# Reading a Minibinder Interface Against a Plant Aspartic Peptidase Domain

Met44 is the residue to look at first. It lies in a loop of the target that runs on through Thr45, Ser46, Thr47, Leu48, Thr49 and Gly50, and it offers a large, flexible, nonpolar side chain among mostly small and polar neighbors. The target is an aspartic peptidase DDI1-type domain-containing protein from Ensete ventricosum, and the binder is a 63-residue minibinder. Nothing here was measured at the bench: the structures are computed, and each effect was called from how a structure prediction model scored the interface.

Target sequence: MVVTACITNSYVKCIMIDIGSSIDILYLDAFHELGMTNRDLIPMTSTLTGFTDDAITPEGVATLPVTFGDEPRIKTLMVHFMVVDLPSAYNVIIGRPTLNKLRAIVSTDHRSMKFPTSAGPGEIKNDPRELR

Starting binder sequence: PVILFELSFDGDYLNLVFLQTASYEENKAVARELAEIFLGEPLEPVEEYEENGKYHFIFKEPQ

This is the structural model for those sequences.
């Protein structure tokens, strides 16, 4: 399932929702497109895996606000992204840490994700016109 | 290679769970690095144990 969300103050497309990932990932090209630099990154020295079969050494961790949904049914979370220098069709992988914090329910049948907000249940649908 | 199975927050606690694909010491070093990044200072786990083929490290958020 692929969605769009607001990261900091930019709409970011090609966000993969992946319950198989133990971490939240921000690919380095997308990190740079957001206008982020090394000042926004806490460098990391350890090699780590938690998604796909590839082992990676993350560039570091960037902690950024992410807003899911559309007004008035929105939720904003601070997300700890592992920033990785790998080619990808996606800008971001949202994994279990964020999905659990969001209390999201993902439906493959409806190609949607629902989550509680202060204004009632929010919903994000798969965005096929924004898919690569 | 160190494989992170679970990263979660539960109240004031950070839970880090690793598959036993690397040594205990290698996994603990990664856990301590992640905890320092997420919690803002060097910390030791308040609890660490092995269960069901995984290493568990639990860190308490500093006040």
């Amino acid at each position: 399932m692929v969605v769009t969300a607001c990261i900091t103050n930019s709409y970011v497309k090609c966000i993969m929702i992946d319950i198989g990932s133990s971490i939240d990932i921000l690919y380095l090209d997308a990190f740079h497109e957001l206008g982020m630099t090394n000042r926004d990154l806490i460098p990391m020295t350890s090699t780590l895996t938690g998604f796909t079969d590839d082992a990676i050494t993350p560039e570091g961790v960037a902690t950024l606000p992410v807003t899911f949904g559309d007004e008035p049914r929105i939720k904003t979370l601070m997300v700890h992204f592992m920033v990785v220098d790998l080619p990808s069709a996606y800008n971001v992988i949202i994994g279990r840490p964020t999905l659990n914090k969001l209390r999201a329910i993902v439906s493959t049948d409806h190609r949607s994700m629902k989550f509680p907000t202060s204004a009632g249940p929010g919903e994000i649908k798969n965005d096929p016109r924004e898919l690569r | 290679p160190v494989i992170l199975f679970e990263l979660s927050f539960d109240g004031d606690y950070l839970n880090l769970v690793f598959l036993q694909t690397a040594s205990y010491e290698e996994n603990k070093a990664v856990a301590r690095e992640l905890a320092e990044i997420f919690l803002g200072e060097p910390l030791e786990p308040v609890e660490e144990y092995e269960e069901n083929g995984k290493y568990h490290f639990i860190f308490k958020e500093p006040q």

In the starting model, one binder helix covered the Met44 end of the loop with Val30, Glu33, Leu34 and Ile37, while Phe38 lay on the target's His80. The binder's N-terminal segment and first strand ran past Thr49, Ser22, Arg96 and Pro97. Each variant below was built on the running best, which at first was this starting design.

## 1. Glu6 to Asp, Phe9 to Met, Glu33 to Asp

On the first strand, binder Glu6 formed a salt bridge with target Arg96, and Phe9 had no steady partner. On the helix, Glu33 lay against Met44 and its side chain hydrogen-bonded to Thr45 and Ser46, including their backbone.

Tagged with these three edits, the binder was predicted to bind the target far less readily, and the running best stayed as it was. The model did not settle on a placement, so no new contacts can be read. Asp keeps the negative charge of Glu but is shorter, which may have cost reach at 6, at 33 or at both.

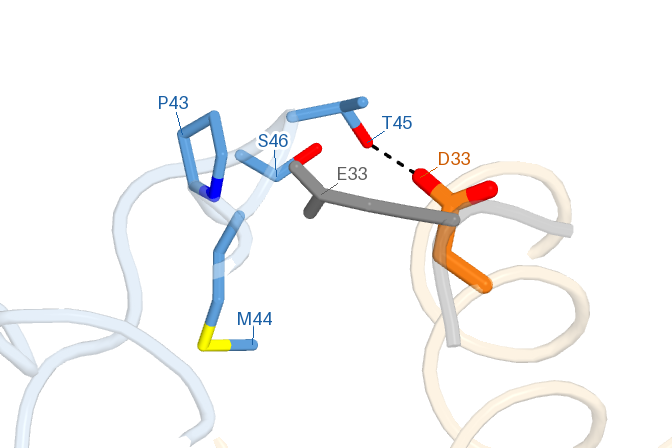
Close-up of Glu33 to Asp, with the old side chain in gray, the new one in orange, and target residues Pro43, Met44, Thr45 and Ser46 in blue. The close-ups each come from a single predicted structure, whose polar contacts are dashed; the discussion ignores those that don't recur across predictions.

## 2. Phe5 to Leu, Leu7 to His, Phe38 to Tyr

Phe5, on the first strand, used its backbone to hydrogen-bond to Arg96. Leu7, two residues on, sat against Pro97, and Phe38 on the helix covered His80.

If these edits were made together, binding was predicted to go down, and by a large margin, so none was kept. Yet every listed contact survived: Leu5 kept the backbone bond to Arg96, His7 still met Pro97, and Tyr38 still met His80. The contacts do not explain the loss.

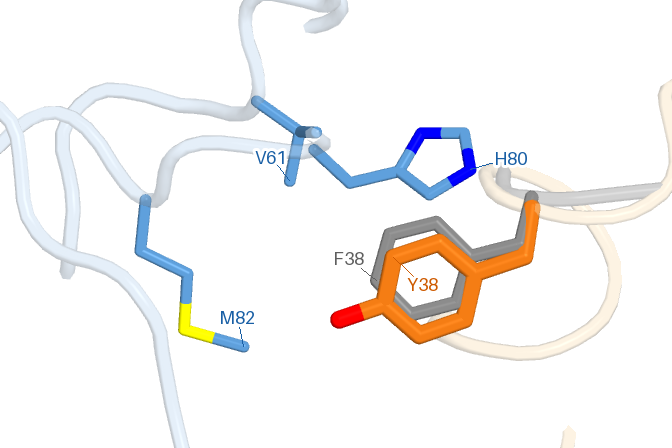
Close-up of Phe38 to Tyr, with target residues Val61, His80 and Met82.

## 3. Val2 to Phe, Leu7 to Trp, Val30 to Ile

Val2, in the N-terminal loop, paired backbone to backbone with Thr49. Leu7 rested on Pro97, and Val30 on the helix rested on Ser46.

One would have expected this variant, compared with the running best, to bind the target much more weakly, and it was set aside. Again the model gave no trustworthy arrangement of the interface. All three edits added bulk, so crowding is a reasonable guess, though the variant cannot say at which position.

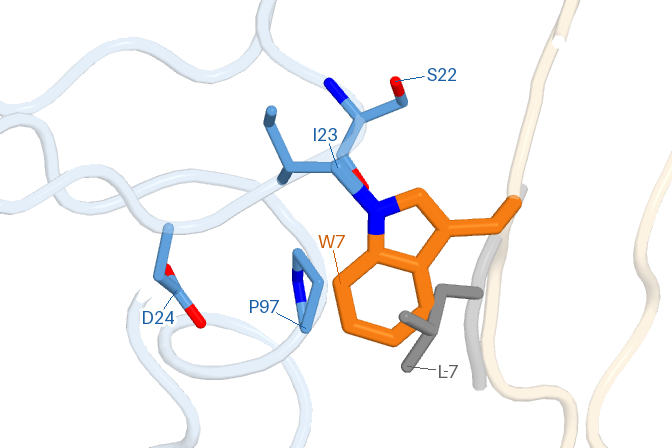
Close-up of Leu7 to Trp, with target residues Ser22, Ile23, Asp24 and Pro97.

## 4. Pro1 to Ala, Ile3 to Phe, Phe38 to His

Pro1 had no steady contact, and Ile3, also in the N-terminal loop, only grazed Thr49. Phe38 covered His80.

Carrying these three edits, the binder was probably a stronger binder than the running best, by the model's reckoning, and it became the new running best. Ala1 now met Thr49, Phe3 lay across Thr49 and Gly50, and His38 kept its place on His80. The larger aromatic ring of Phe3 may have helped cover the loop, but the three edits were not separated.

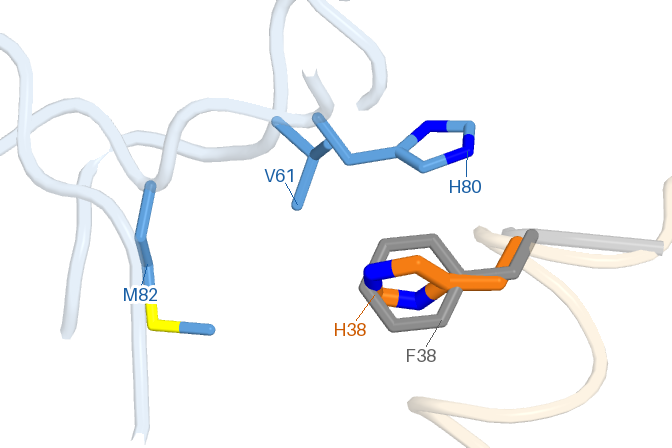
Close-up of Phe38 to His, with target residues Val61, His80 and Met82.

## 5. Leu4 to Ile, Phe5 to His

Leu4 hydrogen-bonded to Ser22 through its backbone, and Phe5 did the same to Arg96. Neither side chain had a listed partner.

Tagged with both edits, the binder was predicted to bind the target more readily, and it was carried forward. Both backbone bonds remained. Ile4 also gained side-chain contact with Ile23 and Leu48, and Ala1 now reached Thr47. Nonpolar Ile4 meeting two nonpolar target residues is a likely contributor.

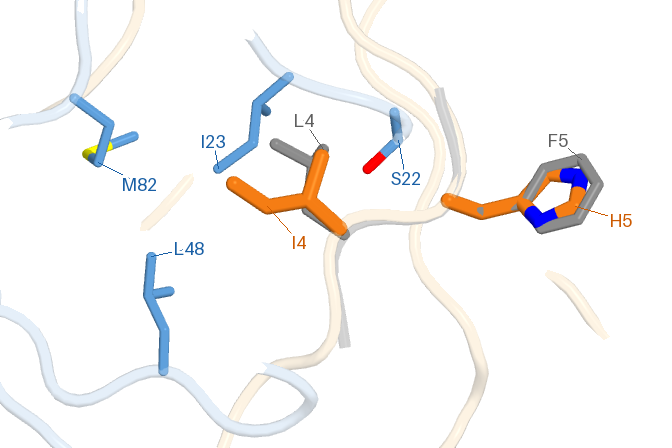
Close-up of Leu4 to Ile and Phe5 to His, with target residues Ser22, Ile23, Leu48 and Met82.

## 6. Ala1 to Ser, Phe3 to Tyr, Ile4 to Val

By now Ala1 touched Thr47, Leu48 and Thr49. Phe3 covered Thr49 and Gly50, and Ile4 held Ser22 through its backbone while its side chain met Ile23 and Leu48.

If these edits were made, binding was predicted to go down sharply, and the running best stood. Ser1 kept only Thr49, Val4 lost Ile23, and neighboring Val2 lost a backbone bond with Thr47; Tyr3 kept its contacts. Val is smaller than Ile, which may explain the missing contact at Ile23.

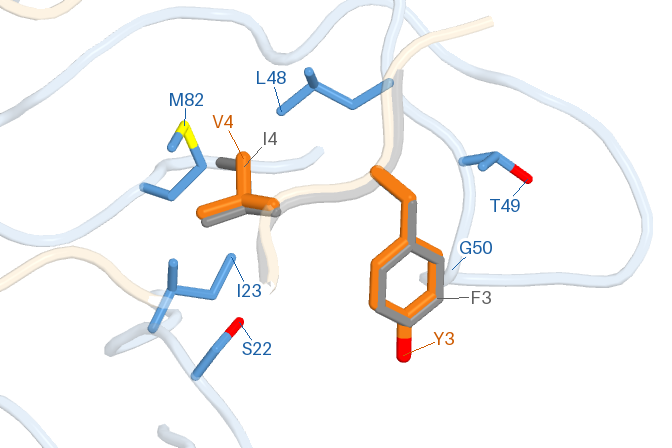
Close-up of Ile4 to Val and Phe3 to Tyr, with target residues Ser22, Ile23, Leu48, Thr49, Gly50 and Met82.

## 7. Glu33 to Gln

This single edit tested the helix residue that lay on Met44 and hydrogen-bonded to Thr45 and Ser46.

One would have expected the Glu33 to Gln variant, compared with the running best, to bind the target far more weakly, and it was not kept. Gln33 made only slight contact with Pro43 and Met44, and its hydrogen bonds were gone. Other contacts shifted too: Val30 left Ser46, and Phe9 moved from His80 to Lys101. Gln is close to Glu in size but uncharged, so the negative charge probably matters here.

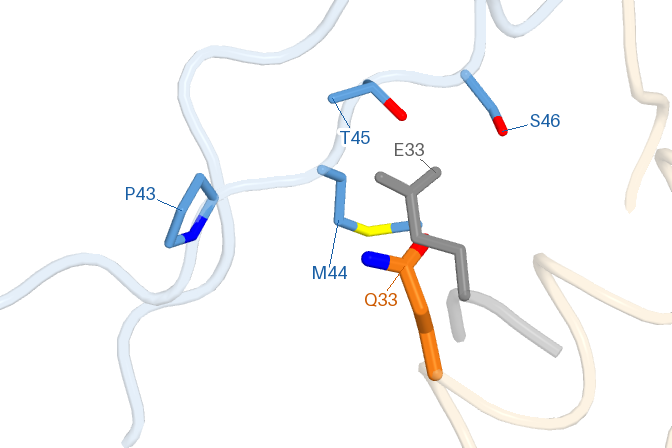
Close-up of Glu33 to Gln, with target residues Pro43, Met44, Thr45 and Ser46.

## 8. Ala1 to Pro, His5 to Lys, Glu6 to Ser

Ala1 touched Thr47, Leu48 and Thr49, and His5 bonded to Arg96 through its backbone. Glu6, no longer in its salt bridge, only brushed Ser22.

Carrying these edits, the binder was probably a much weaker binder than the running best, as modelled, and it was dropped. No reliable pose emerged. Lys5 adds a positive charge near positively charged Arg96, and Ser6 removes a negative one, so repulsion is a plausible cause.

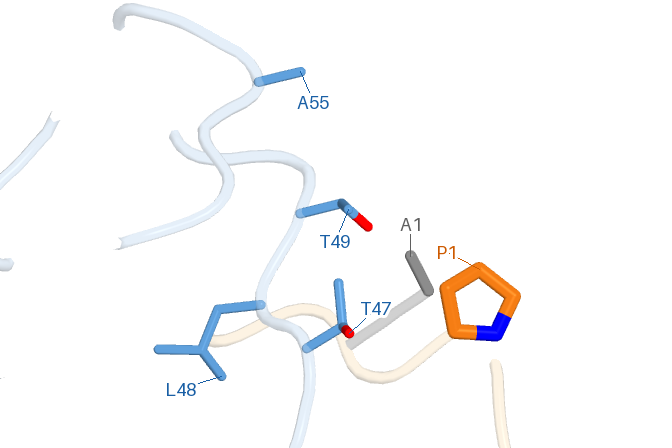
Close-up of Ala1 to Pro, with target residues Thr47, Leu48, Thr49 and Ala55.

## 9. Ala1 to Arg, Ile4 to His

Ala1 sat on the Thr47 to Thr49 stretch, and Ile4 met Ile23 and Leu48 beside its backbone bond to Ser22.

Tagged with this pair, the binder was predicted to bind the target far less readily, leaving the running best in place. The model could not place the variant with confidence. Both edits put more polar side chains where small or nonpolar ones had been, a poor match for Ile23 and Leu48.

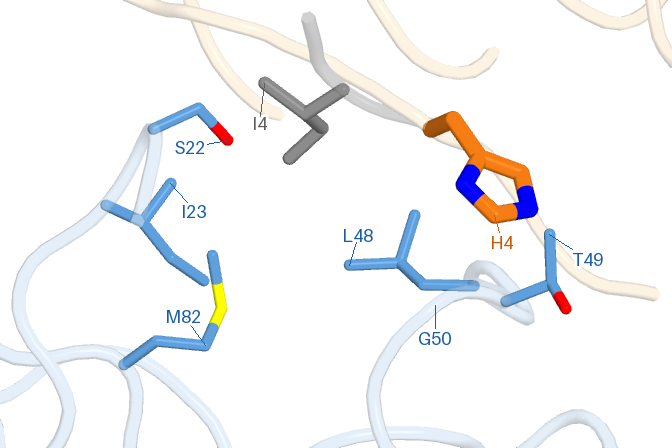
Close-up of Ile4 to His, laid onto the earlier design's pose, with target residues Ser22, Ile23, Leu48, Thr49, Gly50 and Met82.

## 10. Leu34 to Gly

Leu34, next to Glu33 on the helix, covered Met44.

If this one edit was made, binding was predicted to go down by a wide margin, and Leu34 was retained. No dependable pose was returned. Gly has no side chain to set against Met44, which probably accounts for at least part of the loss.

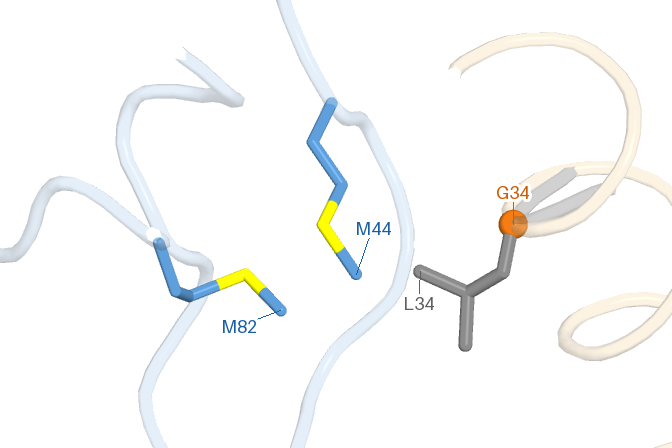
Close-up of Leu34 to Gly, laid onto the earlier design's pose, with target residues Met44 and Met82.

## 11. Val2 to Phe, Glu6 to Met, Glu33 to Gln

Val2 now paired through its backbone with Thr47 and Thr49 and touched Leu48. Glu6 only brushed Ser22, and Glu33 held Met44, Thr45 and Ser46.

One would have expected this variant, compared with the running best, to bind the target far more weakly, and it went no further. The interface was not confidently modelled. Gln33 had already been costly alone and may account for much of this; the other two edits cannot be judged from it.

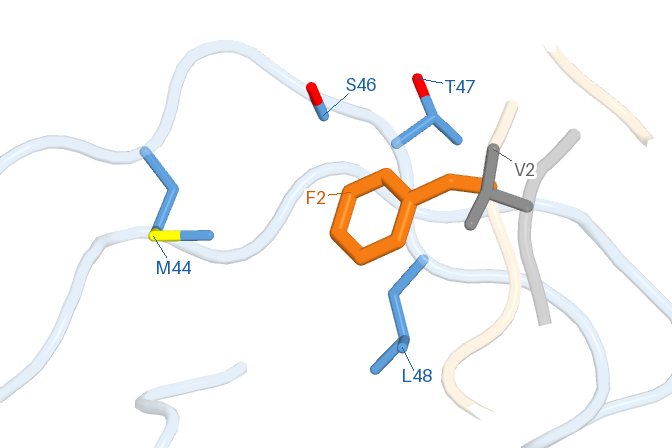
Close-up of Val2 to Phe, with target residues Met44, Ser46, Thr47 and Leu48.

## 12. His5 to Glu, His38 to Phe

His5 offered its backbone to Arg96, and His38 lay on His80.

Carrying both edits, the binder was probably no different a binder from the running best, by prediction, so the running best was left unchanged. Glu5 kept the backbone bond, Phe38 touched Val61 as well as His80, and Glu6 regained its salt bridge with Arg96. The contacts do not show why these additions brought no gain.

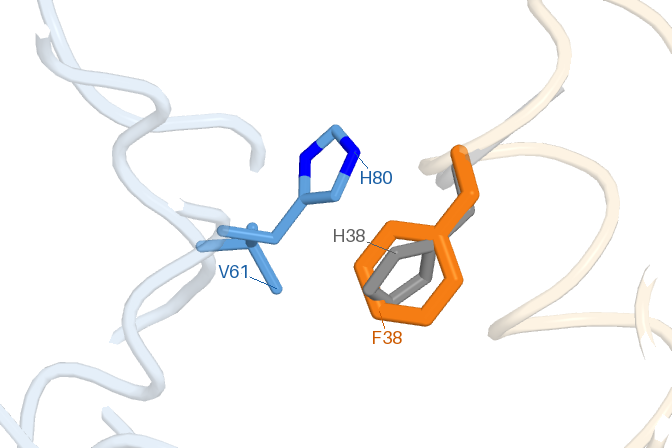
Close-up of His38 to Phe, with target residues Val61 and His80.

## 13. Ala1 to Pro, Phe3 to Tyr, Ile4 to Leu

Ala1 touched Thr47, Leu48 and Thr49, Phe3 covered Thr49 and Gly50, and Ile4 met Ile23 and Leu48.

Tagged with these edits, the binder was predicted to bind the target less readily, a plain loss, and was not adopted. Pro1 moved to Ala55, and Leu4 kept its backbone bond to Ser22 but no side-chain contact. Val2 again lost Thr47, while Tyr3 held its ground. The lost nonpolar contact at position 4 is a likely part of the cost.

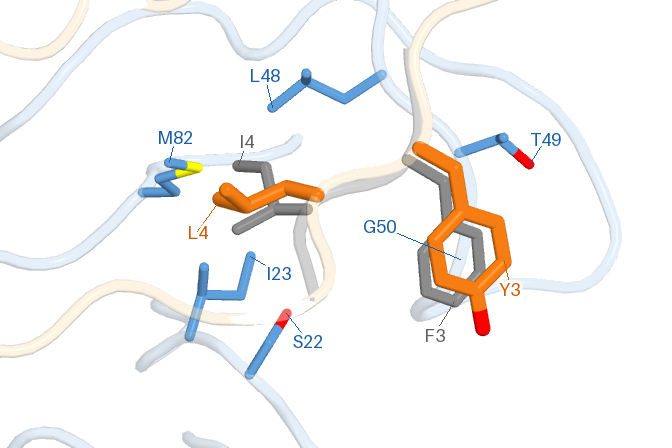
Close-up of Ile4 to Leu and Phe3 to Tyr, with target residues Ser22, Ile23, Leu48, Thr49, Gly50 and Met82.

## 14. Asn27 to Ser

Asn27 sits on the helix and had no steady contact with the target.

If this edit was made, binding was predicted to go up, and Ser27 was carried forward. Ser27 did not touch the target either. The only listed change was at Glu33, which now also lay against Thr45. That is a thin basis for an explanation, and the contacts leave the gain largely unaccounted for.

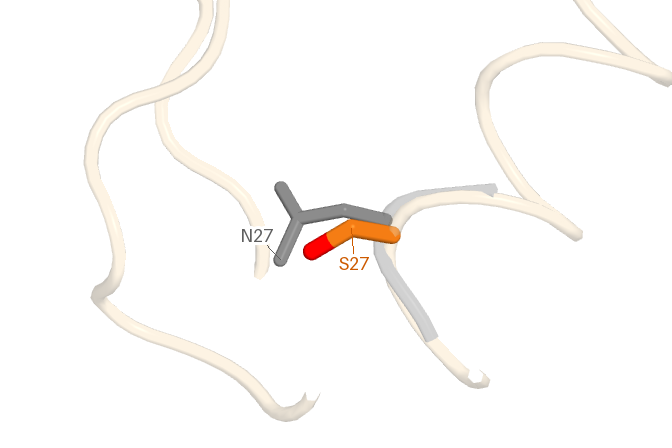
Close-up of Asn27 to Ser, where no target residue is close enough to be drawn.

## 15. Ala1 to Tyr

Ala1 still rested on Thr47, Leu48 and Thr49.

One would have expected the Ala1 to Tyr variant, compared with the running best, to bind the target much more weakly, and Ala1 stayed. Tyr1 touched Thr47, Thr49 and Ala55 but lost Leu48, and Glu33 lost its new contact with Thr45. Tyr is far larger than Ala, so it may simply be too big for this spot.

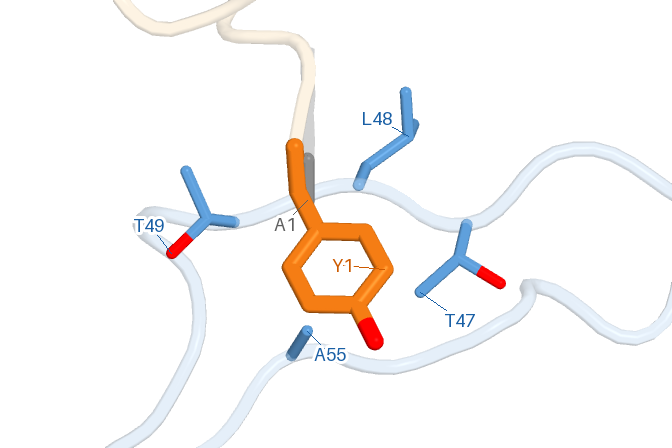
Close-up of Ala1 to Tyr, with target residues Thr47, Leu48, Thr49 and Ala55.

## 16. Ala1 to Ser, Leu7 to Ile

Ala1 covered the same three loop residues, and Leu7, on the first strand, now sat against Ile23.

Carrying both edits, the binder was probably a much weaker binder than the running best, on the model's evidence, and it was rejected. Ser1 kept only Thr47, Ile7 made just faint contact with Ser22, Ile23 and Pro97, and Glu33 again lost Thr45. Thinner nonpolar contact may be to blame, but the two edits cannot be told apart.

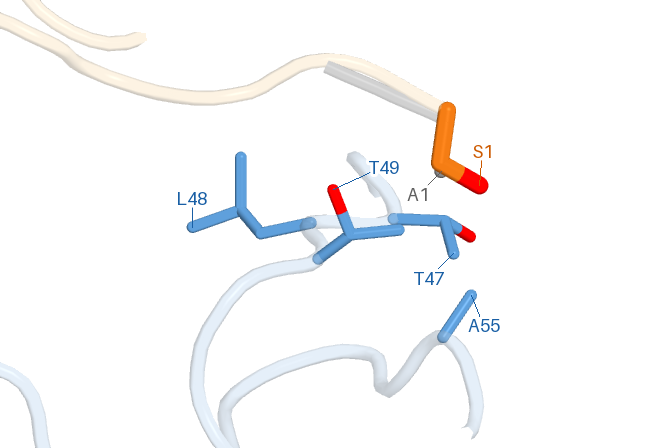
Close-up of Ala1 to Ser, with target residues Thr47, Leu48, Thr49 and Ala55.

## The design that came out ahead

The best design overall was the one reached with Asn27 to Ser. It carries Ala1, Phe3, Ile4, His5, Ser27 and His38, and it was predicted to bind far better than the starting design.

Final binder sequence: AVFIHELSFDGDYLNLVFLQTASYEESKAVARELAEIHLGEPLEPVEEYEENGKYHFIFKEPQ

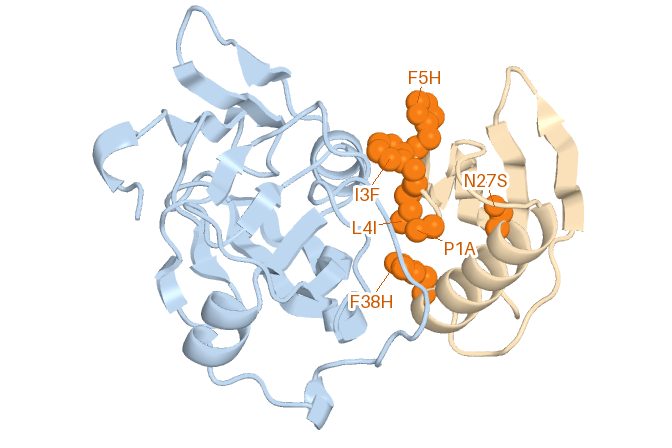
The whole final complex, with the target in pale blue, the binder in pale orange, and the side chains that differ from the start as orange spheres.

## What this target wants from a binder

The predictions favor a helix that meets the Met44 loop with a negative charge beside nonpolar bulk. Glu33 is the clearest case: Gln failed alone, and the shorter Asp failed in company. Leu34 should keep a nonpolar side chain over Met44, since Gly was costly by itself.

At the N-terminus, they favor a small Ala at position 1. Tyr failed there alone; Ser, Pro and Arg appeared only in losing combinations. Position 4 seems to want Ile against Ile23 and Leu48, as Val, Leu and His all came with losses, though never alone. Phe3 suits Thr49 and Gly50, while the case against Tyr there is weaker because it kept the same contacts. Val2 and Leu7 are also best left alone, on evidence from combined edits only.

Position 5 works mainly through its backbone bond to Arg96, so its side chain has some freedom: His and Glu both served, but Lys is a risk beside that positive charge. Position 38 accepted His or Phe over His80. Ser27 is worth keeping, even though the contacts do not say why.